User: An arginine at the end of a helix sits in the site my nanobody is modelled against, on an HTH gntR-type domain-containing protein from Actinomycetes.

Target: MGEIDLDGPEPLFEQVAAAITRRIAAGTYQVGRRIPAVRAIADEFGVSQSTAEAAVRLLRERGLTRATHGRGTFVIAKPEEPAADA

Starting nanobody: QLQLQESGPGLVKPSETLSLTCTVSGGSVSRRFYYWGWIRQPPGKGLEWIGHILGGRIPSYNPSLENRVTISVDTSKNQFSLKLSSVTAADTAVYYCARRSFYAPPRSADSFDNRGQGTLVTVSS

Modelled complex:
């Protein structure tokens, strides 16, 4: 439950996208491999399918994934690391 | 080194619009993996998340304020701004601008990894 806050003010689709991005950064979903399908994402996080769809769209818009027609959604990049402050 | 600096009037009359600007140096408001946001702390109370914007996308707002709040970005000046309309005394607070990682865990104003020094805005006749 610590991955998303269903009762908080922040949009659920942003929280779901953030959770998936953390998995990409950690290597749970490797570059070149699929993320779970929208229905599986919705089921895992306890959100609507439209929320899961919005999350996957955000991942694509940020350049982390690419949808392939009939073959699912693939990780194409890891998120950028923050620049060092020192 | 990333620095954030709030600017704007410190006194706003009731029913008018509170307007603040955050100037960002040492980084870019266009970076795709950061949210740029506003938080506030009313006197004697905890921090409240107002909203944020992900580099060039539509902003997200706290539902309690969403009818009155606008957050926007000016990439040419490397700034982002807050407008809060129809203010009352309840909107008196120290306002902070801040940066948060796109993939930080959810909730809280405490999750911002850099914030400015804050600016007091008083709503008074």
């Amino acid at each position: 439950m610590g991955e998303i806050d269903l009762d908080g003010p922040e949009p659920l689709f942003e929280q779901v996208a953030a959770a998936i991005t953390r998995r990409i950064a950690a290597g749970t979903y490797q570059v070149g491999r699929r993320i779970p399908a929208v229905r599986a994402i919705a089921d895992e996080f306890g959100v609507s399918q439209s929320t899961a769809e919005a999350a996957v769209r955000l991942l694509r818009e940020r350049g982390l994934t690419r949808a392939t027609h009939g073959r699912g959604t693939f990780v194409i990049a890891k998120p950028e690391e923050p620049a060092a402050d020192a | 080194q990333l620095q954030l600096q709030e600017s704007g009037p410190g006194l706003v009359k009731p029913s008018e619009t509170l307007s603040l600007t955050c100037t960002v140096s040492g980084g870019s408001v266009s970076r795709r993996f950061y949210y740029w946001g506003w938080i506030r702390q009313p006197p004697g109370k905890g921090l409240e998340w107002i909203g944020h914007i992900l580099g060039g996308r539509i902003p997200s707002y706290n539902p309690s304020l969403e009818n009155r709040v606008t957050i926007s970005v000016d990439t040419s000046k490397n700034q982002f701004s807050l407008k809060l309309s129809s203010v009352t005394a309840a909107d008196t607070a120290v306002y902070y601008c801040a940066r948060r990682s796109f993939y930080a865990p959810p909730r809280s104003a405490d999750s911002f990894d850099n914030r400015g020094q804050g600016t007091l805005v008083t709503v008074s006749s």

What surrounds that arginine?

Advisor: Numbering sequentially along each chain, it is target Arg62, contacted by binder Phe33 in CDR1, Leu54 and Arg57 in CDR2, and Phe102 in CDR3. All structures and binding outcomes here are computed estimates, and none has been measured.

User: In the binder, Tyr34 rests on target Pro82, while CDR2's Ser60 touches target Pro11 and hydrogen-bonds to target Glu14. Does alanine in place of Tyr34, with threonine in place of Ser60, hurt binding?

Advisor: Yes, it hurts predicted binding. No reliable pose emerges, and either mutation could be responsible.

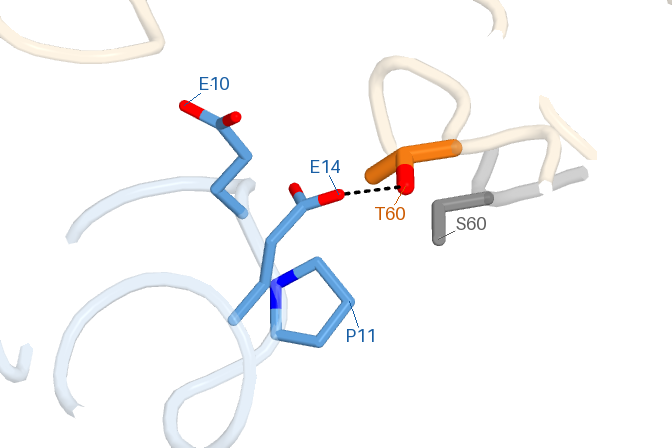
Threonine (orange) in place of Ser60 (gray), with target Glu10, Pro11 and Glu14 in blue. Each close-up shows one of several predicted models, with close polar atoms joined by dashes; a bond that most other predictions lack is treated as absent in the text.

User: Say we put only valine in place of Tyr34, the CDR1 contact with target Pro82. Gain, loss or no real change?

Advisor: A predicted loss, with no dependable pose. Aromatic rings stack well on proline, and valine probably cannot supply that flat surface.

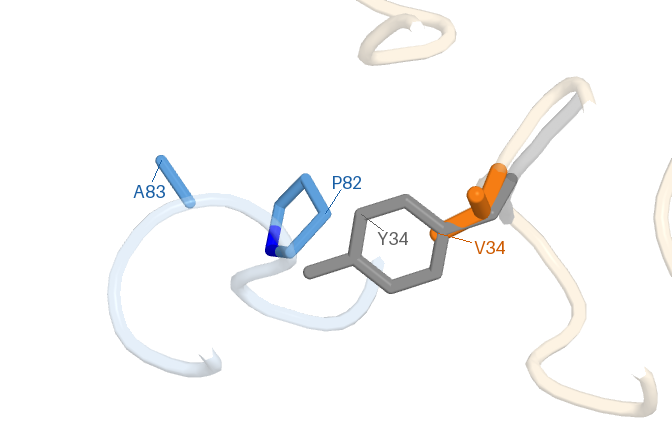
Valine in place of Tyr34, near target Pro82 and Ala83.

User: Binder Arg32 grazes target Arg62 and Glu80. In CDR3, Arg100 salt-bridges target Glu10, and Tyr103 lies against target Ala18, Thr21, Arg22 and Pro79, with a backbone hydrogen bond to Arg22. Is it favourable to combine glutamate in place of Arg32, lysine in place of Arg100 and glutamate in place of Tyr103?

Advisor: No, it is predicted to be very unfavourable, and the placement is uncertain. Swapping a well-packed ring for a charge may be costly, but this step isolates no mutation.

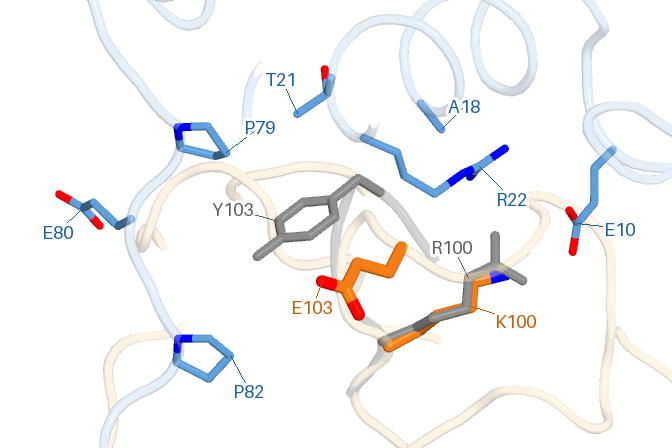
Glutamate in place of Tyr103 and lysine in place of Arg100, overlaid on the earlier pose, with target Glu10, Ala18, Thr21, Arg22 and Pro79.

User: Does valine in place of Arg100, the partner of target Glu10, hold the target more firmly?

Advisor: No, less firmly, as modelled. There is no trustworthy pose, but valine cannot form a salt bridge, which is the likely cost.

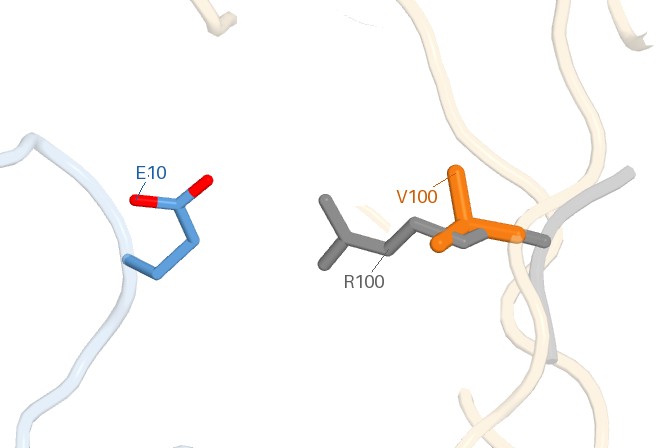
Valine in place of Arg100, with target Glu10.

User: Binder Phe33 nestles among target Arg62, Leu64, Pro79 and Glu80. Is glutamate in place of Phe33 worth synthesizing for tighter binding?

Advisor: No, it is expected to bind worse, and its contacts are unresolved. A carboxylate probably suits this partly greasy patch poorly, especially beside target Glu80.

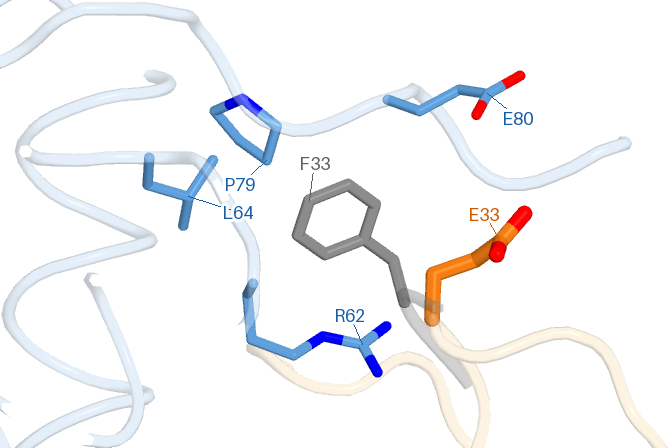
Glutamate in place of Phe33, among target Arg62, Leu64, Pro79 and Glu80.

User: CDR3's Arg107 only brushes target Glu10. Does glycine in place of Arg107 hurt binding?

Advisor: No, it helps predicted binding greatly, and this variant becomes the current lead. Glycine also just brushes Glu10. Elsewhere, binder Gly55 gains a backbone hydrogen bond to target Arg62, while binder Arg57 loses its packing there. Added loop flexibility might help, but the local contacts don't explain the gain.

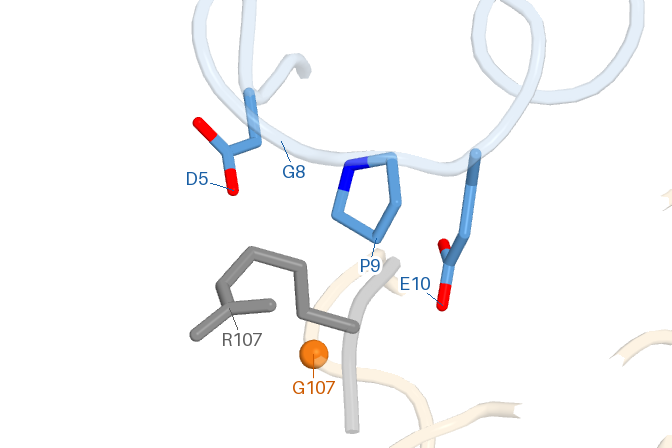
Glycine in place of Arg107, near target Asp5, Gly8, Pro9 and Glu10.

User: Binder Tyr35 leans on target Glu14, and binder Phe102 on target Thr21, Leu58, Arg62 and Leu64. Say we put aspartate in place of Tyr35 and leucine in place of Phe102. Gain, loss or no change?

Advisor: A large predicted loss, without a credible pose. Aspartate may repel Glu14 and leucine may underfill the hydrophobic patch, though their effects cannot be separated.

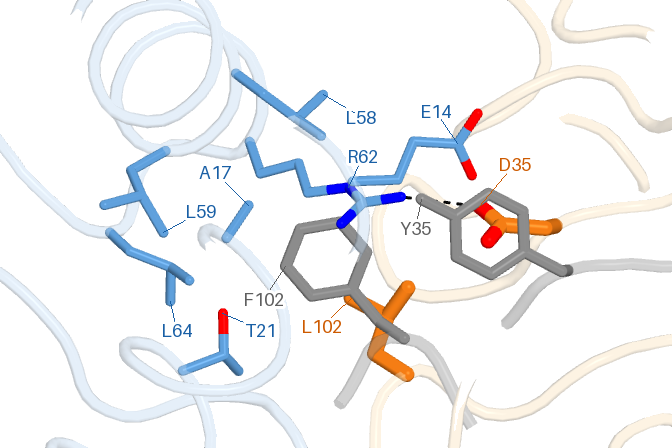
Leucine in place of Phe102 and aspartate in place of Tyr35, with target Glu14, Thr21, Leu58, Arg62 and Leu64.

User: CDR1's Arg31 salt-bridges target Asp85, and CDR3's Pro105 hardly reaches target Arg22. Is glycine in place of Arg31, with tyrosine in place of Pro105, favourable?

Advisor: Yes, the prediction is favourable, and both join Gly107 in the current lead. Gly31 gives up the salt bridge and skims target Arg62, while Tyr105 settles against target Glu3 and Arg22. The ring's added surface plausibly helps, but either mutation could contribute.

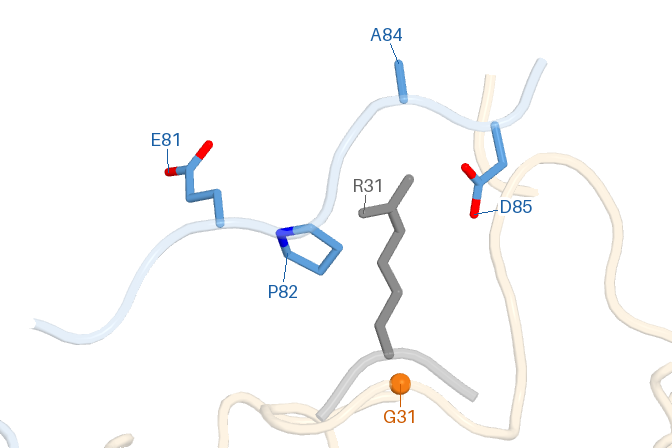
Glycine in place of Arg31, near target Glu81, Pro82 and Asp85.

User: Binder Arg32 now hydrogen-bonds to target Arg62's backbone. Binder Tyr34 still meets target Pro82, and binder Ser60 target Pro11 and Glu14. Do lysine in place of Arg32, phenylalanine in place of Tyr34 and tyrosine in place of Ser60 together give a firmer hold?

Advisor: No, the computed hold is far weaker, with no settled pose. Tyrosine may be too bulky for serine's space, although the other mutations could also matter.

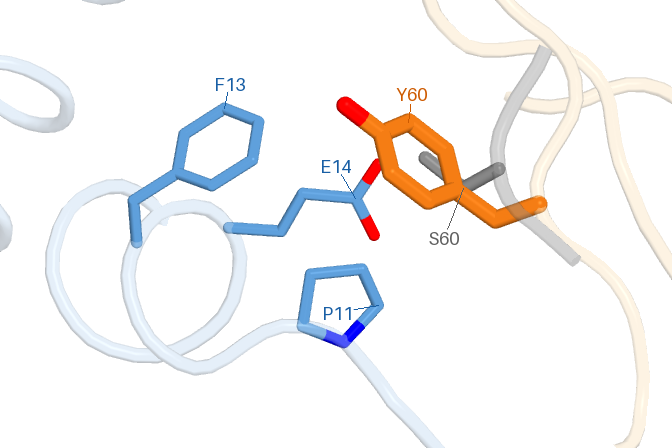
Tyrosine in place of Ser60, with target Pro11, Phe13 and Glu14.

User: Binder Gly107 makes only glancing contact with target Glu10. Is restoring arginine in place of Gly107 worth a synthesis?

Advisor: Probably not, as predicted binding looks unchanged, so the current lead keeps glycine. The arginine now rests on target Pro9. Glycine's earlier advantage seems to depend on the surrounding sequence.

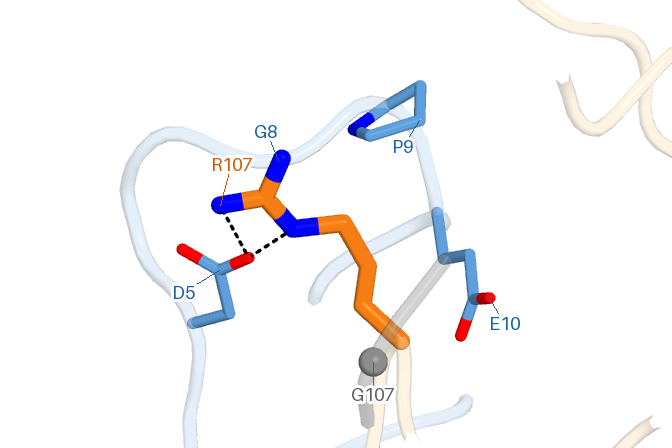
Arginine in place of Gly107, near target Asp5, Pro9 and Glu10.

User: Binder Tyr105 contacts target Glu3 and Arg22. Does glutamate in place of Tyr105 hurt?

Advisor: Yes, modelled binding suffers. Glutamate keeps the Arg22 contact but loses Glu3, and new contacts from binder Arg32 and Phe33 to target Glu81 don't compensate. Lost ring surface and repulsion from Glu3 are plausible causes.

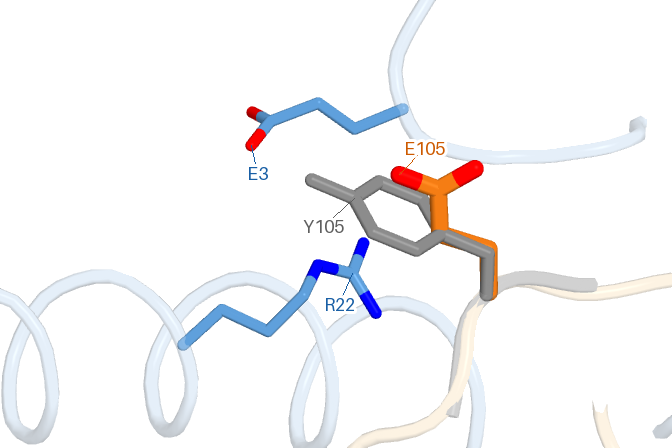
Glutamate in place of Tyr105, with target Glu3 and Arg22.

User: Binder Pro106 fits against target Glu3, Ile4, Asp5 and Gln15. Suppose we put valine in place of Pro106, arginine in place of Gly31, which skims target Arg62, and glutamine in place of Tyr105, which meets target Glu3 and Arg22. Gain, loss or neither?

Advisor: A large computed loss. Arg31 only grazes target Glu80, Glu81 and Ala83. Gln105 touches target Glu3 and hydrogen-bonds to target Gly2's backbone, while Val106 meets target Glu10 and Gln15. Losing the packing on target Ile4, Asp5 and Arg22 may explain it, with no single mutation isolated.

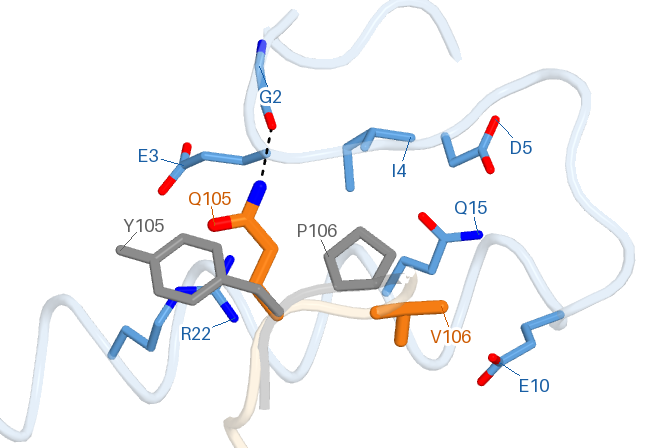
Valine in place of Pro106 and glutamine in place of Tyr105, with target Gly2 through Asp5, Glu10, Gln15 and Arg22.

User: Is isoleucine in place of Tyr34, against target Pro82, a favourable mutation?

Advisor: No, it is strongly unfavourable in the prediction and leaves the pose undefined. Together with valine, it suggests that hydrophobicity alone cannot replace tyrosine's shape and reach.

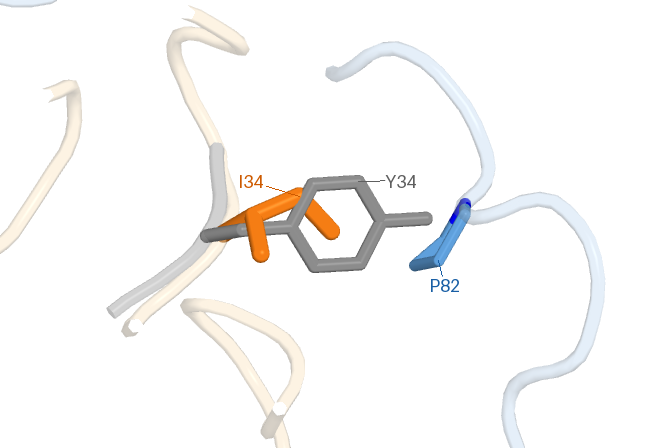
Isoleucine in place of Tyr34, beside target Pro82.

User: Binder Tyr35 touches target Glu14, and binder Pro106 covers target Glu3 through Asp5 and Gln15. Does glutamine in place of Tyr35, with tyrosine in place of Pro106, bind more firmly than the current lead?

Advisor: No, less firmly, by prediction. Gln35 hydrogen-bonds to Glu14, but Tyr106 retains only Glu3. Binder Trp49 and His52 gain contact with target Pro11, while binder Ser60 loses its bond to Glu14 and binder Phe102 leaves target Leu58 and Arg62. The pair seems to shift the wider interface.

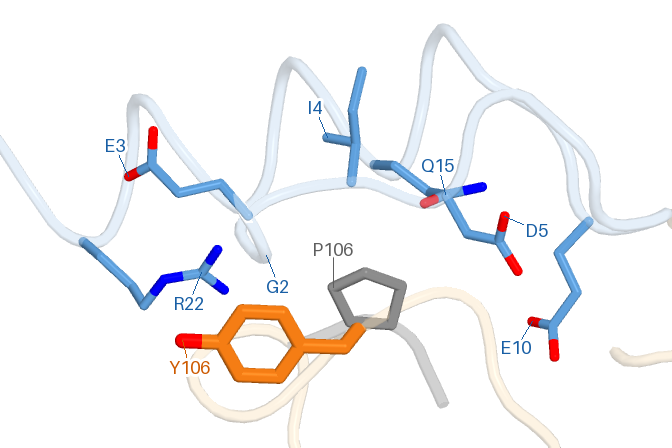
Tyrosine in place of Pro106, near target Glu3, Ile4, Asp5 and Gln15.

User: Binder Phe33 sits on target Leu64, Pro79 and Glu80, and binder Ala104's backbone hydrogen-bonds to target Arg22. Is threonine in place of Phe33, with valine in place of Ala104, worth making?

Advisor: No, it is expected to bind far worse, and it cannot be placed reliably. Losing the ring is a plausible cause, consistent with glutamate at that position, but valine may also crowd CDR3.

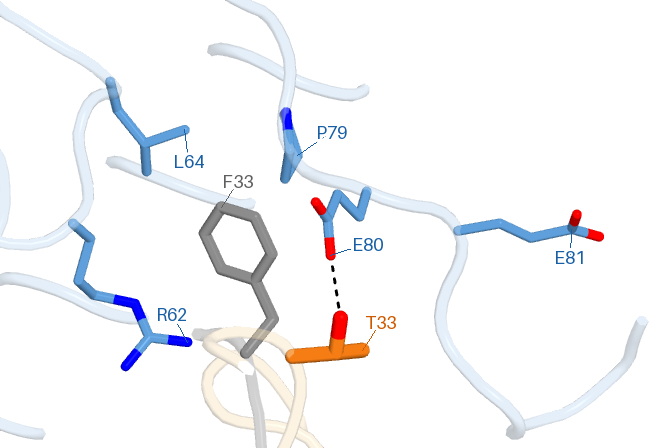
Threonine in place of Phe33, among target Arg62, Leu64, Pro79 and Glu80.

User: Take serine in place of Arg32, threonine in place of Arg100 and histidine in place of Tyr105. On the target, the old residues respectively engage Arg62's backbone, Glu10, and both Glu3 and Arg22. Does this hurt?

Advisor: Yes, predicted binding falls sharply, and no clear pose remains. Losing the charge opposite Glu10 would fit the earlier valine result, though all three mutations may contribute.

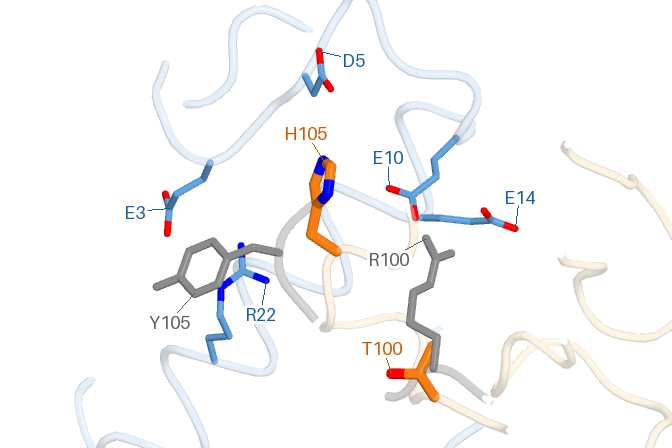
Histidine in place of Tyr105 and threonine in place of Arg100, with target Glu3, Glu10 and Arg22.

User: Binder Gly55's backbone bonds to target Arg62, while binder Arg100 salt-bridges target Glu10 and binder Gly107 brushes it. Say we put isoleucine in place of Gly55, lysine in place of Arg100 and arginine in place of Gly107. Gain, loss or no change?

Advisor: A predicted gain, so all three enter the current lead. Ile55 keeps the backbone bond and Lys100 the salt bridge. Arg107 now contacts target Asp5, and binder Tyr105 reaches target Met1. Better coverage of the target's N-terminus may help, but no mutation earns the credit alone.

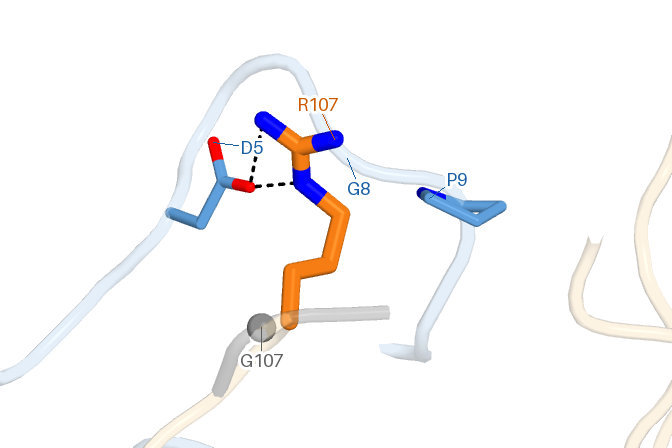
Arginine in place of Gly107, near target Asp5, Gly8 and Pro9.

User: Which design ranks best overall?

Advisor: The current lead, predicted to bind far better than the start: QLQLQESGPGLVKPSETLSLTCTVSGGSVSGRFYYWGWIRQPPGKGLEWIGHILIGRIPSYNPSLENRVTISVDTSKNQFSLKLSSVTAADTAVYYCARKSFYAYPRSADSFDNRGQGTLVTVSS

It differs from the start by Gly31, Ile55, Lys100 and Tyr105, with position 107 back to arginine.

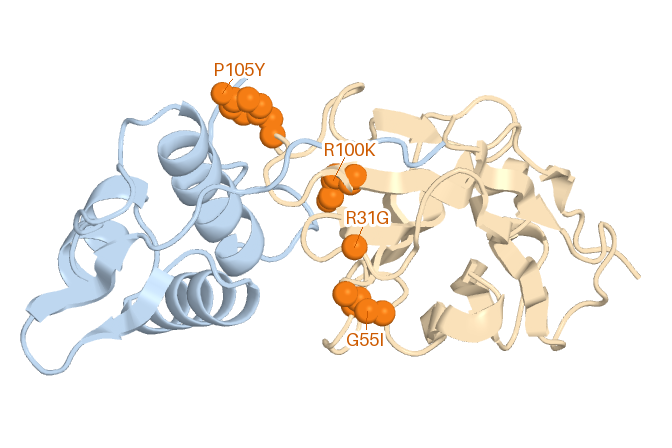
The final complex, with the target pale blue, the binder pale orange and side chains that differ from the start as orange spheres.

User: What does this target want from a binder?

Advisor: The predictions favour aromatic rings on the binder: Phe33 against target Arg62, Leu64 and Pro79, Tyr34 on target Pro82, and Tyr105 between target Arg22 and the N-terminus. They also favour a positive charge at binder position 100, arginine or lysine, facing target Glu10.

Binder Phe102 and Tyr103 on the target's helices, binder Pro106 on its N-terminal loop, and binder Tyr35 and the small, polar Ser60 at target Glu14 look worth keeping, though that evidence comes from combined mutations. Binder positions 55 and 104 bond through their backbones to target Arg62 and Arg22, and the preference at binder position 107 depends on context.

In the binder, the predictions argue against glutamate at 33 or 105, branched aliphatic residues at 34, a neutral residue at 100 and, less certainly, bulky rings at 60 or 106.